The target was the bacterial acyl-coenzyme A thioesterase PaaI. The binding site comprised its N-terminal tail, the helix that follows and the adjacent β-strands, and the binder was a 115-residue nanobody (VHH). All structures and binding outcomes described here were predicted by computation, and none was measured.

Target sequence: MSHKAWQNAHAMYENDACAKALGIDIISMDEGFAVVTMTVTAQMLNGHQSCHGGQLFSLADTAFAYACNSQGLAAVASACTIDFLRPGFAGDTLTATAQVRHQGKQTGVYDIEIVNQQQKTVALFRGKSHRIGGTITGEA

Starting nanobody: EVQLVESGGGLVQTGDSLRLSCAASGSTVIIGEMAWFRQAPGKQRELVARVILGQSPSYADFAKVRFTISRDTAKQTVYLQMSSLRPEDTAVYYCAVRHGLNEYWGQGTQVTVSS

The two are predicted to dock like this:
């Protein structure tokens, strides 16, 4: 049910200075699943006038973090890979969708796709999560 | 400040089809979760169908075969296509959306199925 996933996301987002600074909004939450958006600003551009790869990585990593913590067990990234497939430009609305592929007791694997407002794939990201003990809200 | 407006209810006969729609307005943020509930007289409100952006729709058992939920994200509108209607489907149908911890509800639209 999405309510529990939203409770965990809300608890994380309250102090997520990075997501707030990037203007990342959470659109959808479910167990092992998150959809977030970001508008590309001029301050995110590289020297070629496209969205910096680090900003695309941060967007995908944010979707990944909310998805892998959605069940309430605290988890961090242990490994991530990203493929940059299409440039993002200032004014683009980018949507990152994170989906669990496998969740073991300690380790999870998640796929994240970033699309633009024309539904074209901008980046593909795979994250491996590691549960570190404890819960997001402090509840068992 | 999300406002929900349901439409498409009415009086129909057993076996008929109806399409309900619900438009969400007053939000500048894309609404990720939209659902239909129903409440028959003297009964508890119950989930009919739900769609979460990026996922396949889910349905209550009674709705799986006869009802289809869909959405138009650009219009922020959710639909319920109801087929092979039965008198048991008579209820007020409510549109609901969730954003974060907040749930928003429409005023409801009456569906009455006569035998």
């Amino acid at each position: 049910m999405s309510h529990k996933a939203w409770q965990n996301a809300h608890a994380m987002y309250e102090n997520d200075a990075c997501a707030k600074a990037l203007g990342i909004d959470i659109i959808s939450m479910d167990e092992g699943f998150a959809v977030v958006t970001m508008t590309v600003t001029a301050q995110m551009l590289n020297g070629h006038q496209s969205c910096h790869g680090g900003q695309l990585f941060s967007l995908a990593d944010t979707a990944f973090a909310y998805a892998c913590n959605s069940q309430g067990l605290a988890a961090v990234a242990s490994a991530c890979t990203i493929d940059f497939l299409r440039p993002g430009f200032a004014g683009d609305t980018l949507t990152a969708t994170a989906q669990v592929r496998h969740q073991g007791k300690q380790t999870g694997v998640y796929d994240i796709e970033i699309v633009n407002q024309q539904q074209k794939t901008v980046a593909l990201f795979r994250g491996k999560s590691h549960r570190i003990g404890g819960t997001i809200t402090g509840e068992a | 400040e999300v406002q929900l407006v349901e439409s498409g209810g009415g009086l129909v006969q057993t076996g008929d089809s109806l399409r309900l729609s619900c438009a969400a307005s007053g939000s500048t943020v894309i609404i990720g979760e939209m659902a239909w509930f129903r409440q028959a007289p003297g009964k508890q409100r119950e989930l009919v169908a739900r769609v979460i952006l990026g996922q396949s729709p889910s349905y209550a058992d009674f709705a799986k075969v006869r009802f289809t939920i869909s959405r138009d994200t650009a219009k922020q509108t959710v639909y319920l296509q109801m087929s092979s209607l039965r008198p048991e489907d008579t209820a007020v149908y409510y549109c609901a959306v969730r954003h974060g911890l907040n749930e928003y509800w429409g005023q409801g639209t009456q569906v009455t199925v006569s035998s």

Residues were numbered sequentially along each chain, without an antibody numbering scheme. Each variant was built from, and compared with, the best design up to that point, termed the reference. All edits were in the binder.

## Variant 1: I30Y, E33L, G100W

In the starting binder, CDR1 residue Ile30 lay against target Ile27, Glu33 hydrogen-bonded to target Ser2, and Gly100 in CDR3 grazed target Trp6. With I30Y, E33L and G100W, binding was expected to decrease sharply relative to the reference. The variant could not be placed reliably on the target and was dropped. Leucine cannot form the side-chain hydrogen bond of Glu33, but either new aromatic ring could also have been responsible.

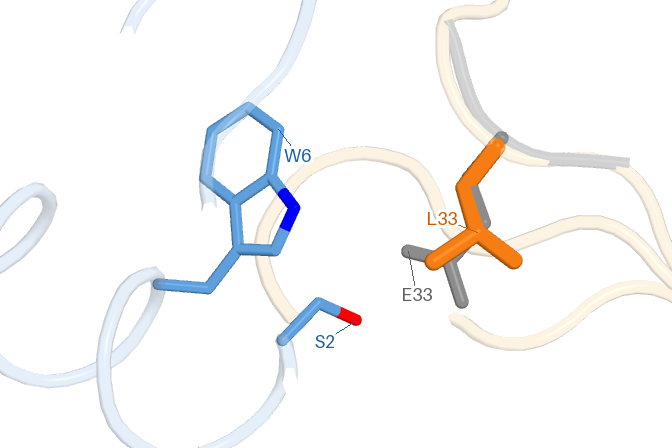
E33L near target Ser2 and Trp6, with the variant laid onto the earlier pose, the old side chain in gray, the new one in orange and target residues in blue. Throughout, dashed lines are the polar contacts of just the one model drawn; the text follows the consensus of the predictions, so the two can differ.

## Variant 2: L53V

L53V shortened a CDR2 side chain that made marginal contact with target Ile27, Ser28, Phe33 and Val35. The reference was predicted to remain the better binder and was kept. No dependable binding mode emerged, so the cause of the decline was unclear.

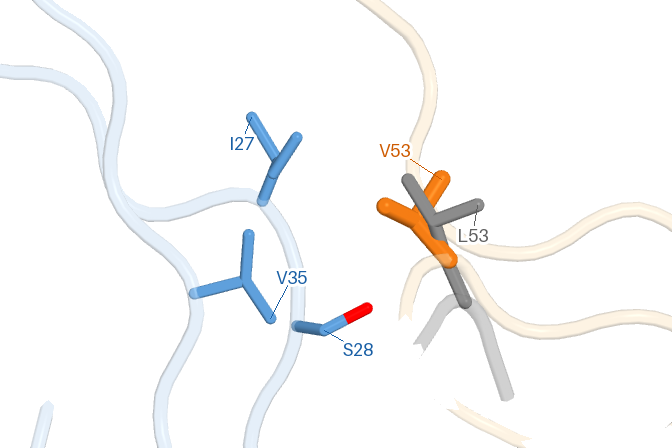
L53V beside target Ile27, Ser28 and Val35.

## Variant 3: I30Y, L53I, R98P

I30Y and L53I altered two binder residues near target Ile27, while R98P replaced a CDR3 arginine that hydrogen-bonded to target His3 and rested against His3 and Trp6. Owing to these edits, the modelled complex weakened greatly. Its geometry was uncertain, and the edits were discarded. Proline lacks the hydrogen-bond donors of arginine and may have distorted CDR3, although its effect was not isolated.

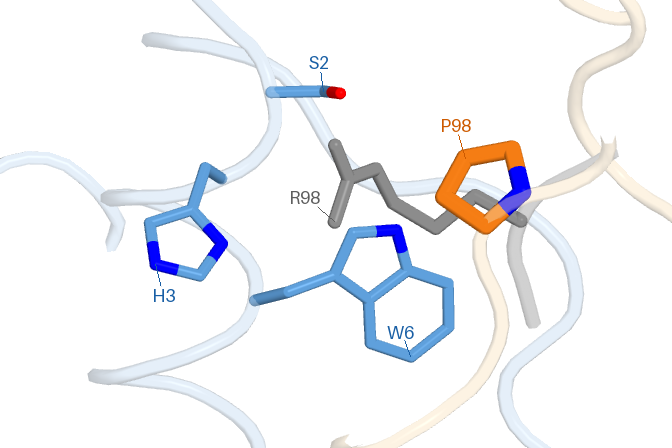
R98P laid onto the earlier pose, with target Ser2, His3 and Trp6.

## Variant 4: I30L, G32H, G100W

Binder Ile30 contacted target Ile27, Gly32 formed a backbone hydrogen bond to target Ser28, and Gly100 just reached target Trp6. After I30L, G32H and G100W, the binder was predicted to hold the target far more loosely than the reference did. No credible complex was obtained, and the reference stood. Replacing two glycines with rings might have changed the loop conformations, but no single edit could be blamed.

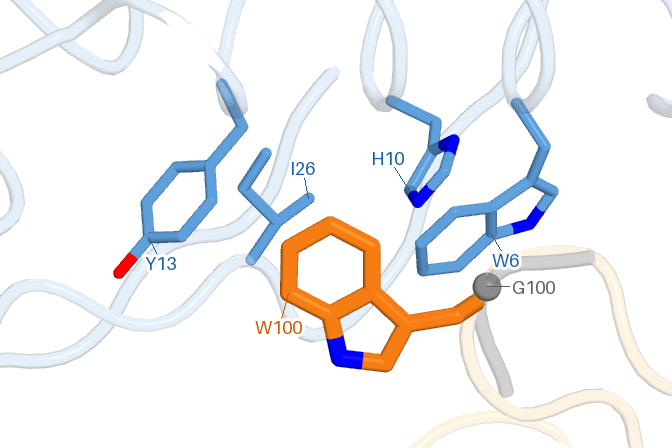
G100W with target Trp6, His10, Tyr13 and Ile26.

## Variant 5: Q55E

Q55E changed a CDR2 glutamine that hydrogen-bonded to target Asp30 and leaned on target Phe33. This edit was computed to weaken binding severely and was not retained. Although no reliable structure was available, charge repulsion was a likely cause, since a carboxylate had replaced a neutral amide next to the acidic Asp30.

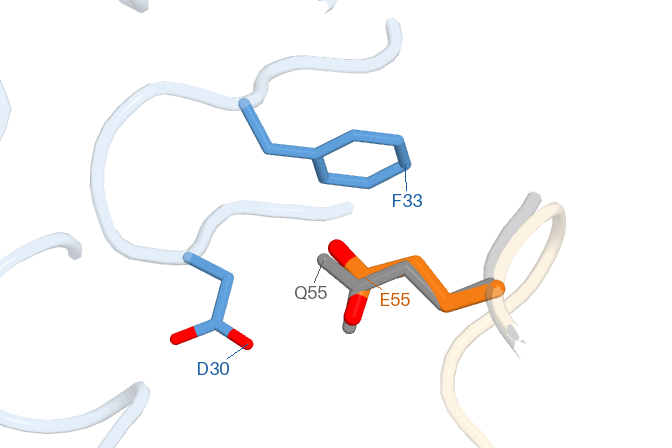
Q55E laid onto the earlier pose, with target Asp30 and Phe33.

## Variant 6: Q55R

Q55R replaced the same glutamine beside target Asp30 and Phe33. With this edit, binding was expected to increase, and the variant became the reference. Binder Arg55 formed a salt bridge with Asp30 while staying against Phe33. Elsewhere, binder Ala96 gained contact with target Met1, whereas Glu33 lost its bond to target Ser2 and Leu101 its contact with target Gln7. The opposite results for glutamate and arginine suggested that charge complementarity with Asp30 mattered.

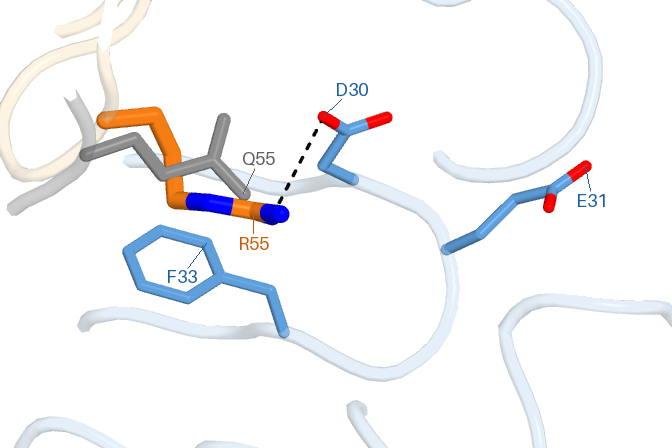
Q55R with target Asp30, Glu31 and Phe33.

## Variant 7: R50F, R55I, R98L

R50F, R55I and R98L exchanged three binder arginines for hydrophobic residues. Arg50 had brushed target Met1, Arg55 had engaged target Asp30 and Phe33, and Arg98 had lain against target Trp6. The reference was predicted to be much the better binder and was kept. The variant had no well-defined position on the target. Loss of the salt bridge plausibly contributed, but could not be separated from the other changes.

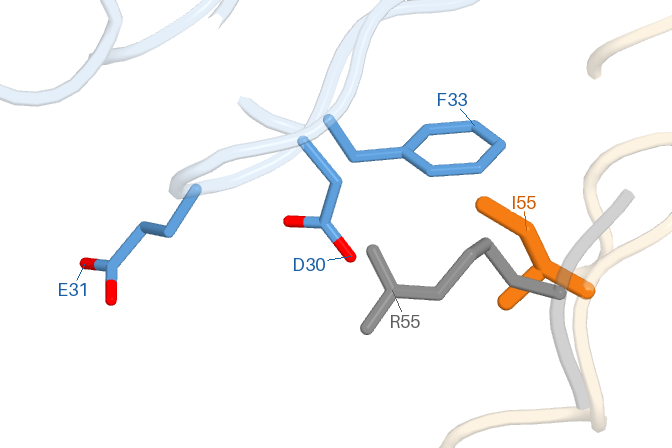
R55I laid onto the earlier pose, with target Asp30, Glu31 and Phe33.

## Variant 8: I30M

I30M put a longer, unbranched side chain in place of the isoleucine touching target Ile27. The modelled complex stayed about as stable as before, and the edit was not carried forward. Binder Met30 kept that contact and also reached target Thr37, while Arg98 gained a hydrogen bond to the backbone of target Met1. These added contacts brought no evident advantage.

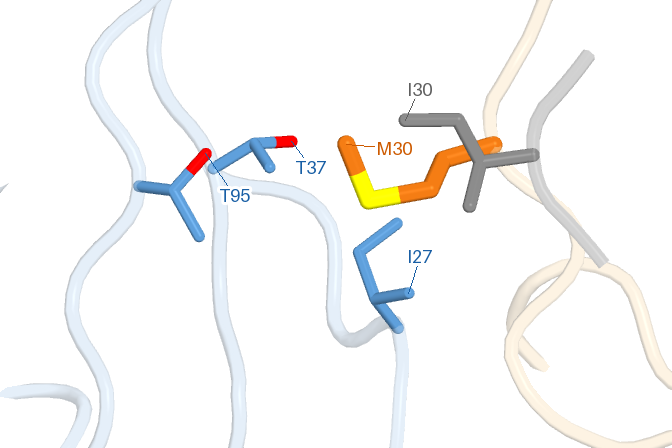
I30M with target Ile27, Thr37 and Thr95.

## Variant 9: L53V, S56P

L53V and S56P both lay in CDR2. In the reference, Leu53 made a backbone hydrogen bond to target Ser28, and Ser56 had no persistent target contact. After these edits, the binder was predicted to hold the target more tightly, and both were carried forward.

Val53 kept the backbone bond and settled against target Ile27, while Pro56 made no lasting contact. Binder Glu33 and Leu101 regained target Ser2 and Gln7, respectively, and Arg98 met target Met1, but Gly32 lost its bond to Ser28 and Ala96 its contact with Met1. Because L53V alone had been unfavorable in the starting binder, Pro56 may have stiffened the loop in a shape that suited valine. Arg55 was also present this time, however, so proline could not be given sole credit.

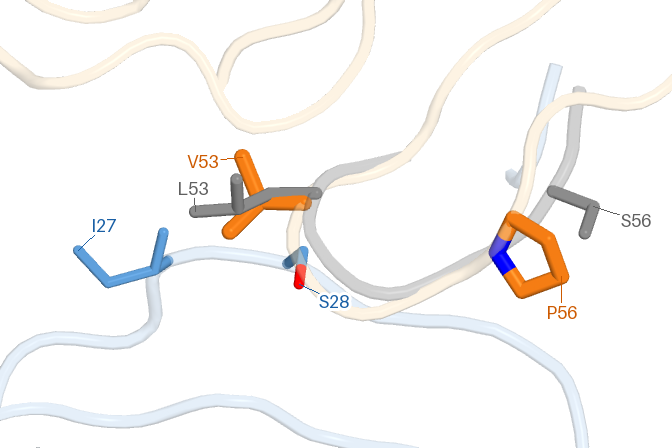
L53V and S56P with target Ile27 and Ser28.

## Variant 10: E33Y, G54R, L101I

E33Y, G54R and L101I altered one residue in each CDR. Glu33 had touched target Met1 and hydrogen-bonded to target Ser2, including its backbone. Gly54 had skimmed target Phe33, and Leu101 had covered Trp6, Gln7 and His10 of the target helix. Together, the edits were computed to weaken binding markedly and were discarded. No trustworthy arrangement was found, leaving the loss of the Glu33 carboxylate as one of several possible causes.

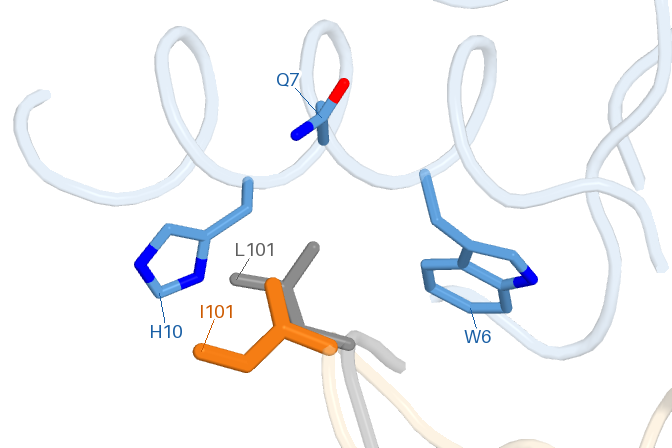
L101I laid onto the earlier pose, with target Trp6, Gln7 and His10.

## Variant 11: G32Y, L101F, E103S

Binder Gly32 was in slight contact with target Ile27 and Ser28, Leu101 sat on target Trp6, Gln7 and His10, and Glu103 lay against target Met1. With G32Y, L101F and E103S, binding was expected to increase, and this variant became the reference.

Tyr32 packed against Ile27 and Ser28, Phe101 spanned target Trp6, Ala9, His10, Tyr13 and Ile26, and Ser103 scarcely reached Met1. Binder Glu33 switched its hydrogen bonds from target Ser2 to His3 and Trp6, Arg50 gained contact with His3, and Ile30 left target Ile27. The two new rings probably buried more nonpolar surface, particularly between the helix and strand, although none of the three edits was tested alone.

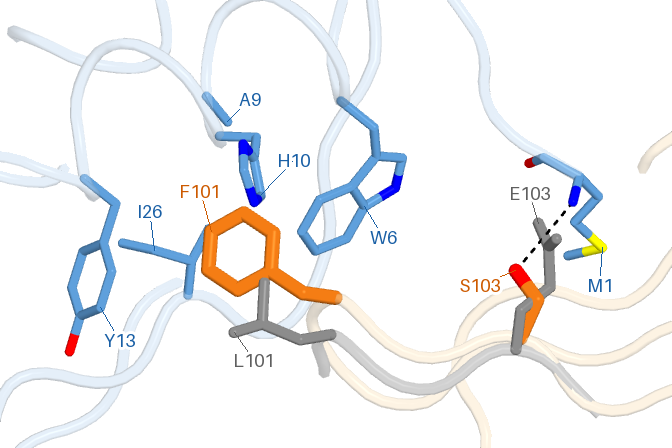
L101F and E103S, with the old binder laid onto the new pose, beside target Met1, Trp6, Ala9, His10, Tyr13 and Ile26.

## Variant 12: R55Y, V97Y

R55Y replaced the arginine that paired with target Asp30, contacted Phe33 and by now hydrogen-bonded to the backbone of target Glu31. V97Y enlarged a CDR3 residue at the fringe of target Met1. The reference was predicted to bind far better and was retained. The variant could not be positioned with confidence. Tyrosine cannot supply the positive charge for the salt bridge, though added bulk at position 97 may also have interfered.

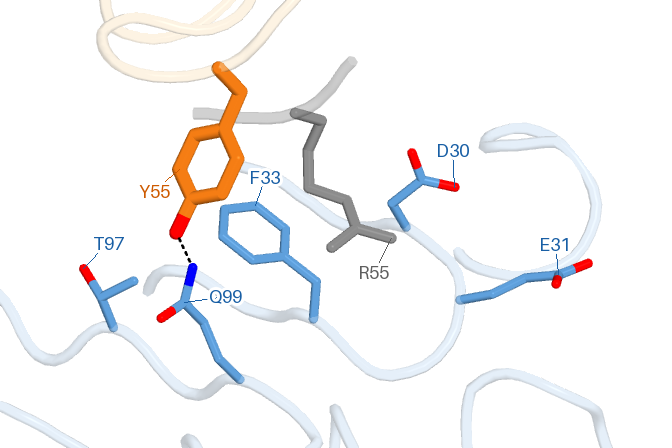
R55Y with target Asp30, Glu31, Phe33, Thr97 and Gln99.

## Variant 13: E33W

E33W replaced the glutamate that touched target Met1 and hydrogen-bonded to target His3 and Trp6. Owing to this edit, the modelled complex weakened greatly, and the reference was kept. Binder Trp33 made only glancing contact with target Ser28. Binder Arg50 moved from His3 to a salt bridge with target Asp30, while Arg55 lost its packing against Asp30 and Ala96 against Met1. New contacts from binder Tyr32 to target Val35 and from Ile52 to target Phe33 apparently did not offset the loosened hold on the N-terminal region.

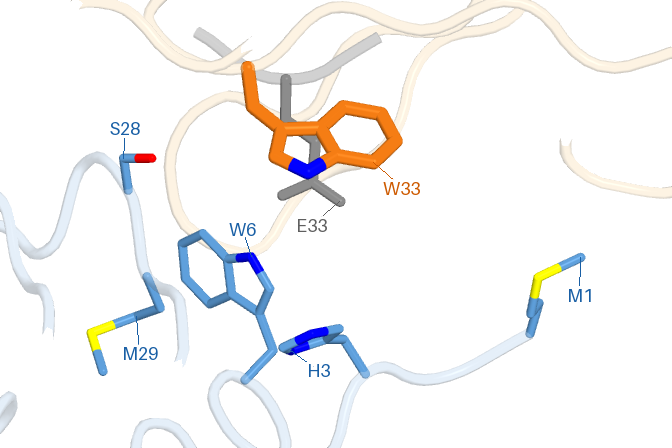
E33W with target Met1, His3, Trp6, Ser28 and Met29.

## Variant 14: V53I

V53I added one carbon to a valine that, in this reference, only grazed target Phe33. After the edit, the binder was predicted to hold the target about as tightly as the reference did, and valine was kept. Ile53 was equally peripheral, though binder Tyr32 gained contact with target Val35. The position probably contributed too little direct packing for the extra carbon to matter.

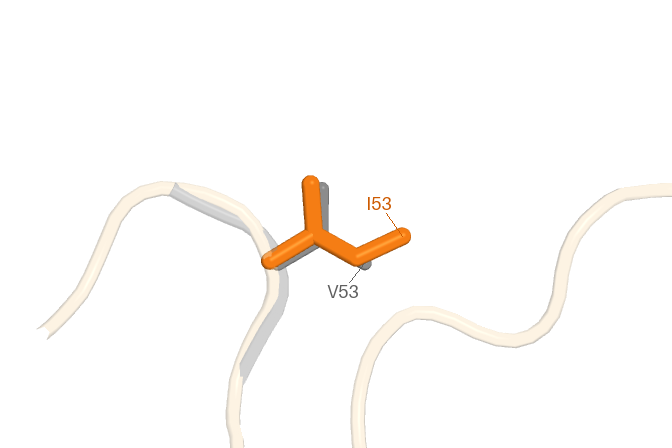
V53I, with no target residue close enough to be drawn.

## Variant 15: E33S

E33S placed a short polar side chain where glutamate had reached target Met1, His3 and Trp6. The edit was computed to weaken binding severely and was not adopted. Ser33 made no stable target contact. Binder Arg50 also lost His3, and Ala96 and Arg98 lost interactions with Met1, although Tyr32 gained target Val35. As both tryptophan and serine were strongly disfavored, the position probably required the reach and hydrogen-bond acceptors of glutamate.

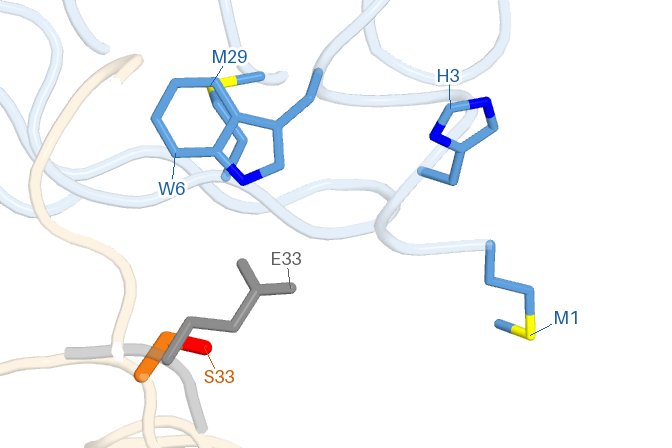
E33S with target Met1, His3, Trp6 and Met29.

## Final design and target preferences

The best design was variant 11, which carried G32Y, L53V, Q55R, S56P, L101F and E103S. It was predicted to bind far better than the starting nanobody, and its interface was modelled with confidence.

Final nanobody: EVQLVESGGGLVQTGDSLRLSCAASGSTVIIYEMAWFRQAPGKQRELVARVIVGRPPSYADFAKVRFTISRDTAKQTVYLQMSSLRPEDTAVYYCAVRHGFNSYWGQGTQVTVSS

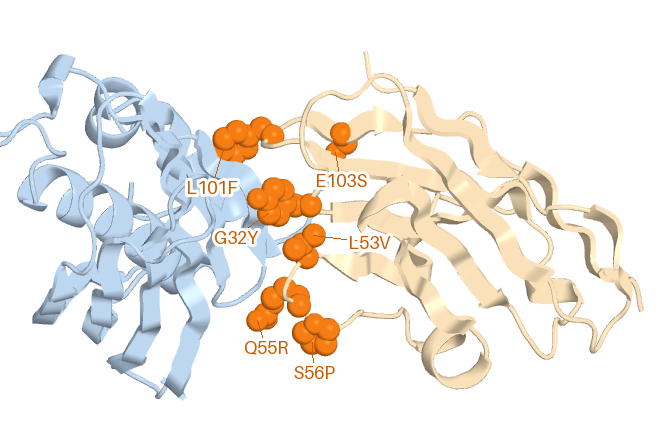
The whole final complex, with the target in pale blue, the binder in pale orange and side chains that differ from the start as orange spheres.

The predictions most clearly favored two charged binder residues: arginine at 55, paired with target Asp30, and glutamate at 33, hydrogen-bonded to target His3 and Trp6. With support only from combined edits, they also favored tyrosine at 32 over target Ile27 and Ser28, phenylalanine at 101 between the target helix and Ile26, and Val53 with Pro56 in CDR2. Binder Phe37, Ala96, Arg98 and Trp105 surrounded target Met1, while Arg50 and Ile52 lay against target His3 and Asp30, respectively.

The predictions disfavored an acidic residue at 55 and either a bulky aromatic or a short side chain at 33. Every combination that removed Arg55 or Arg98, or put tryptophan at 100, also fared poorly. Overall, they favored adding aromatic packing only while the charged anchors stayed in place.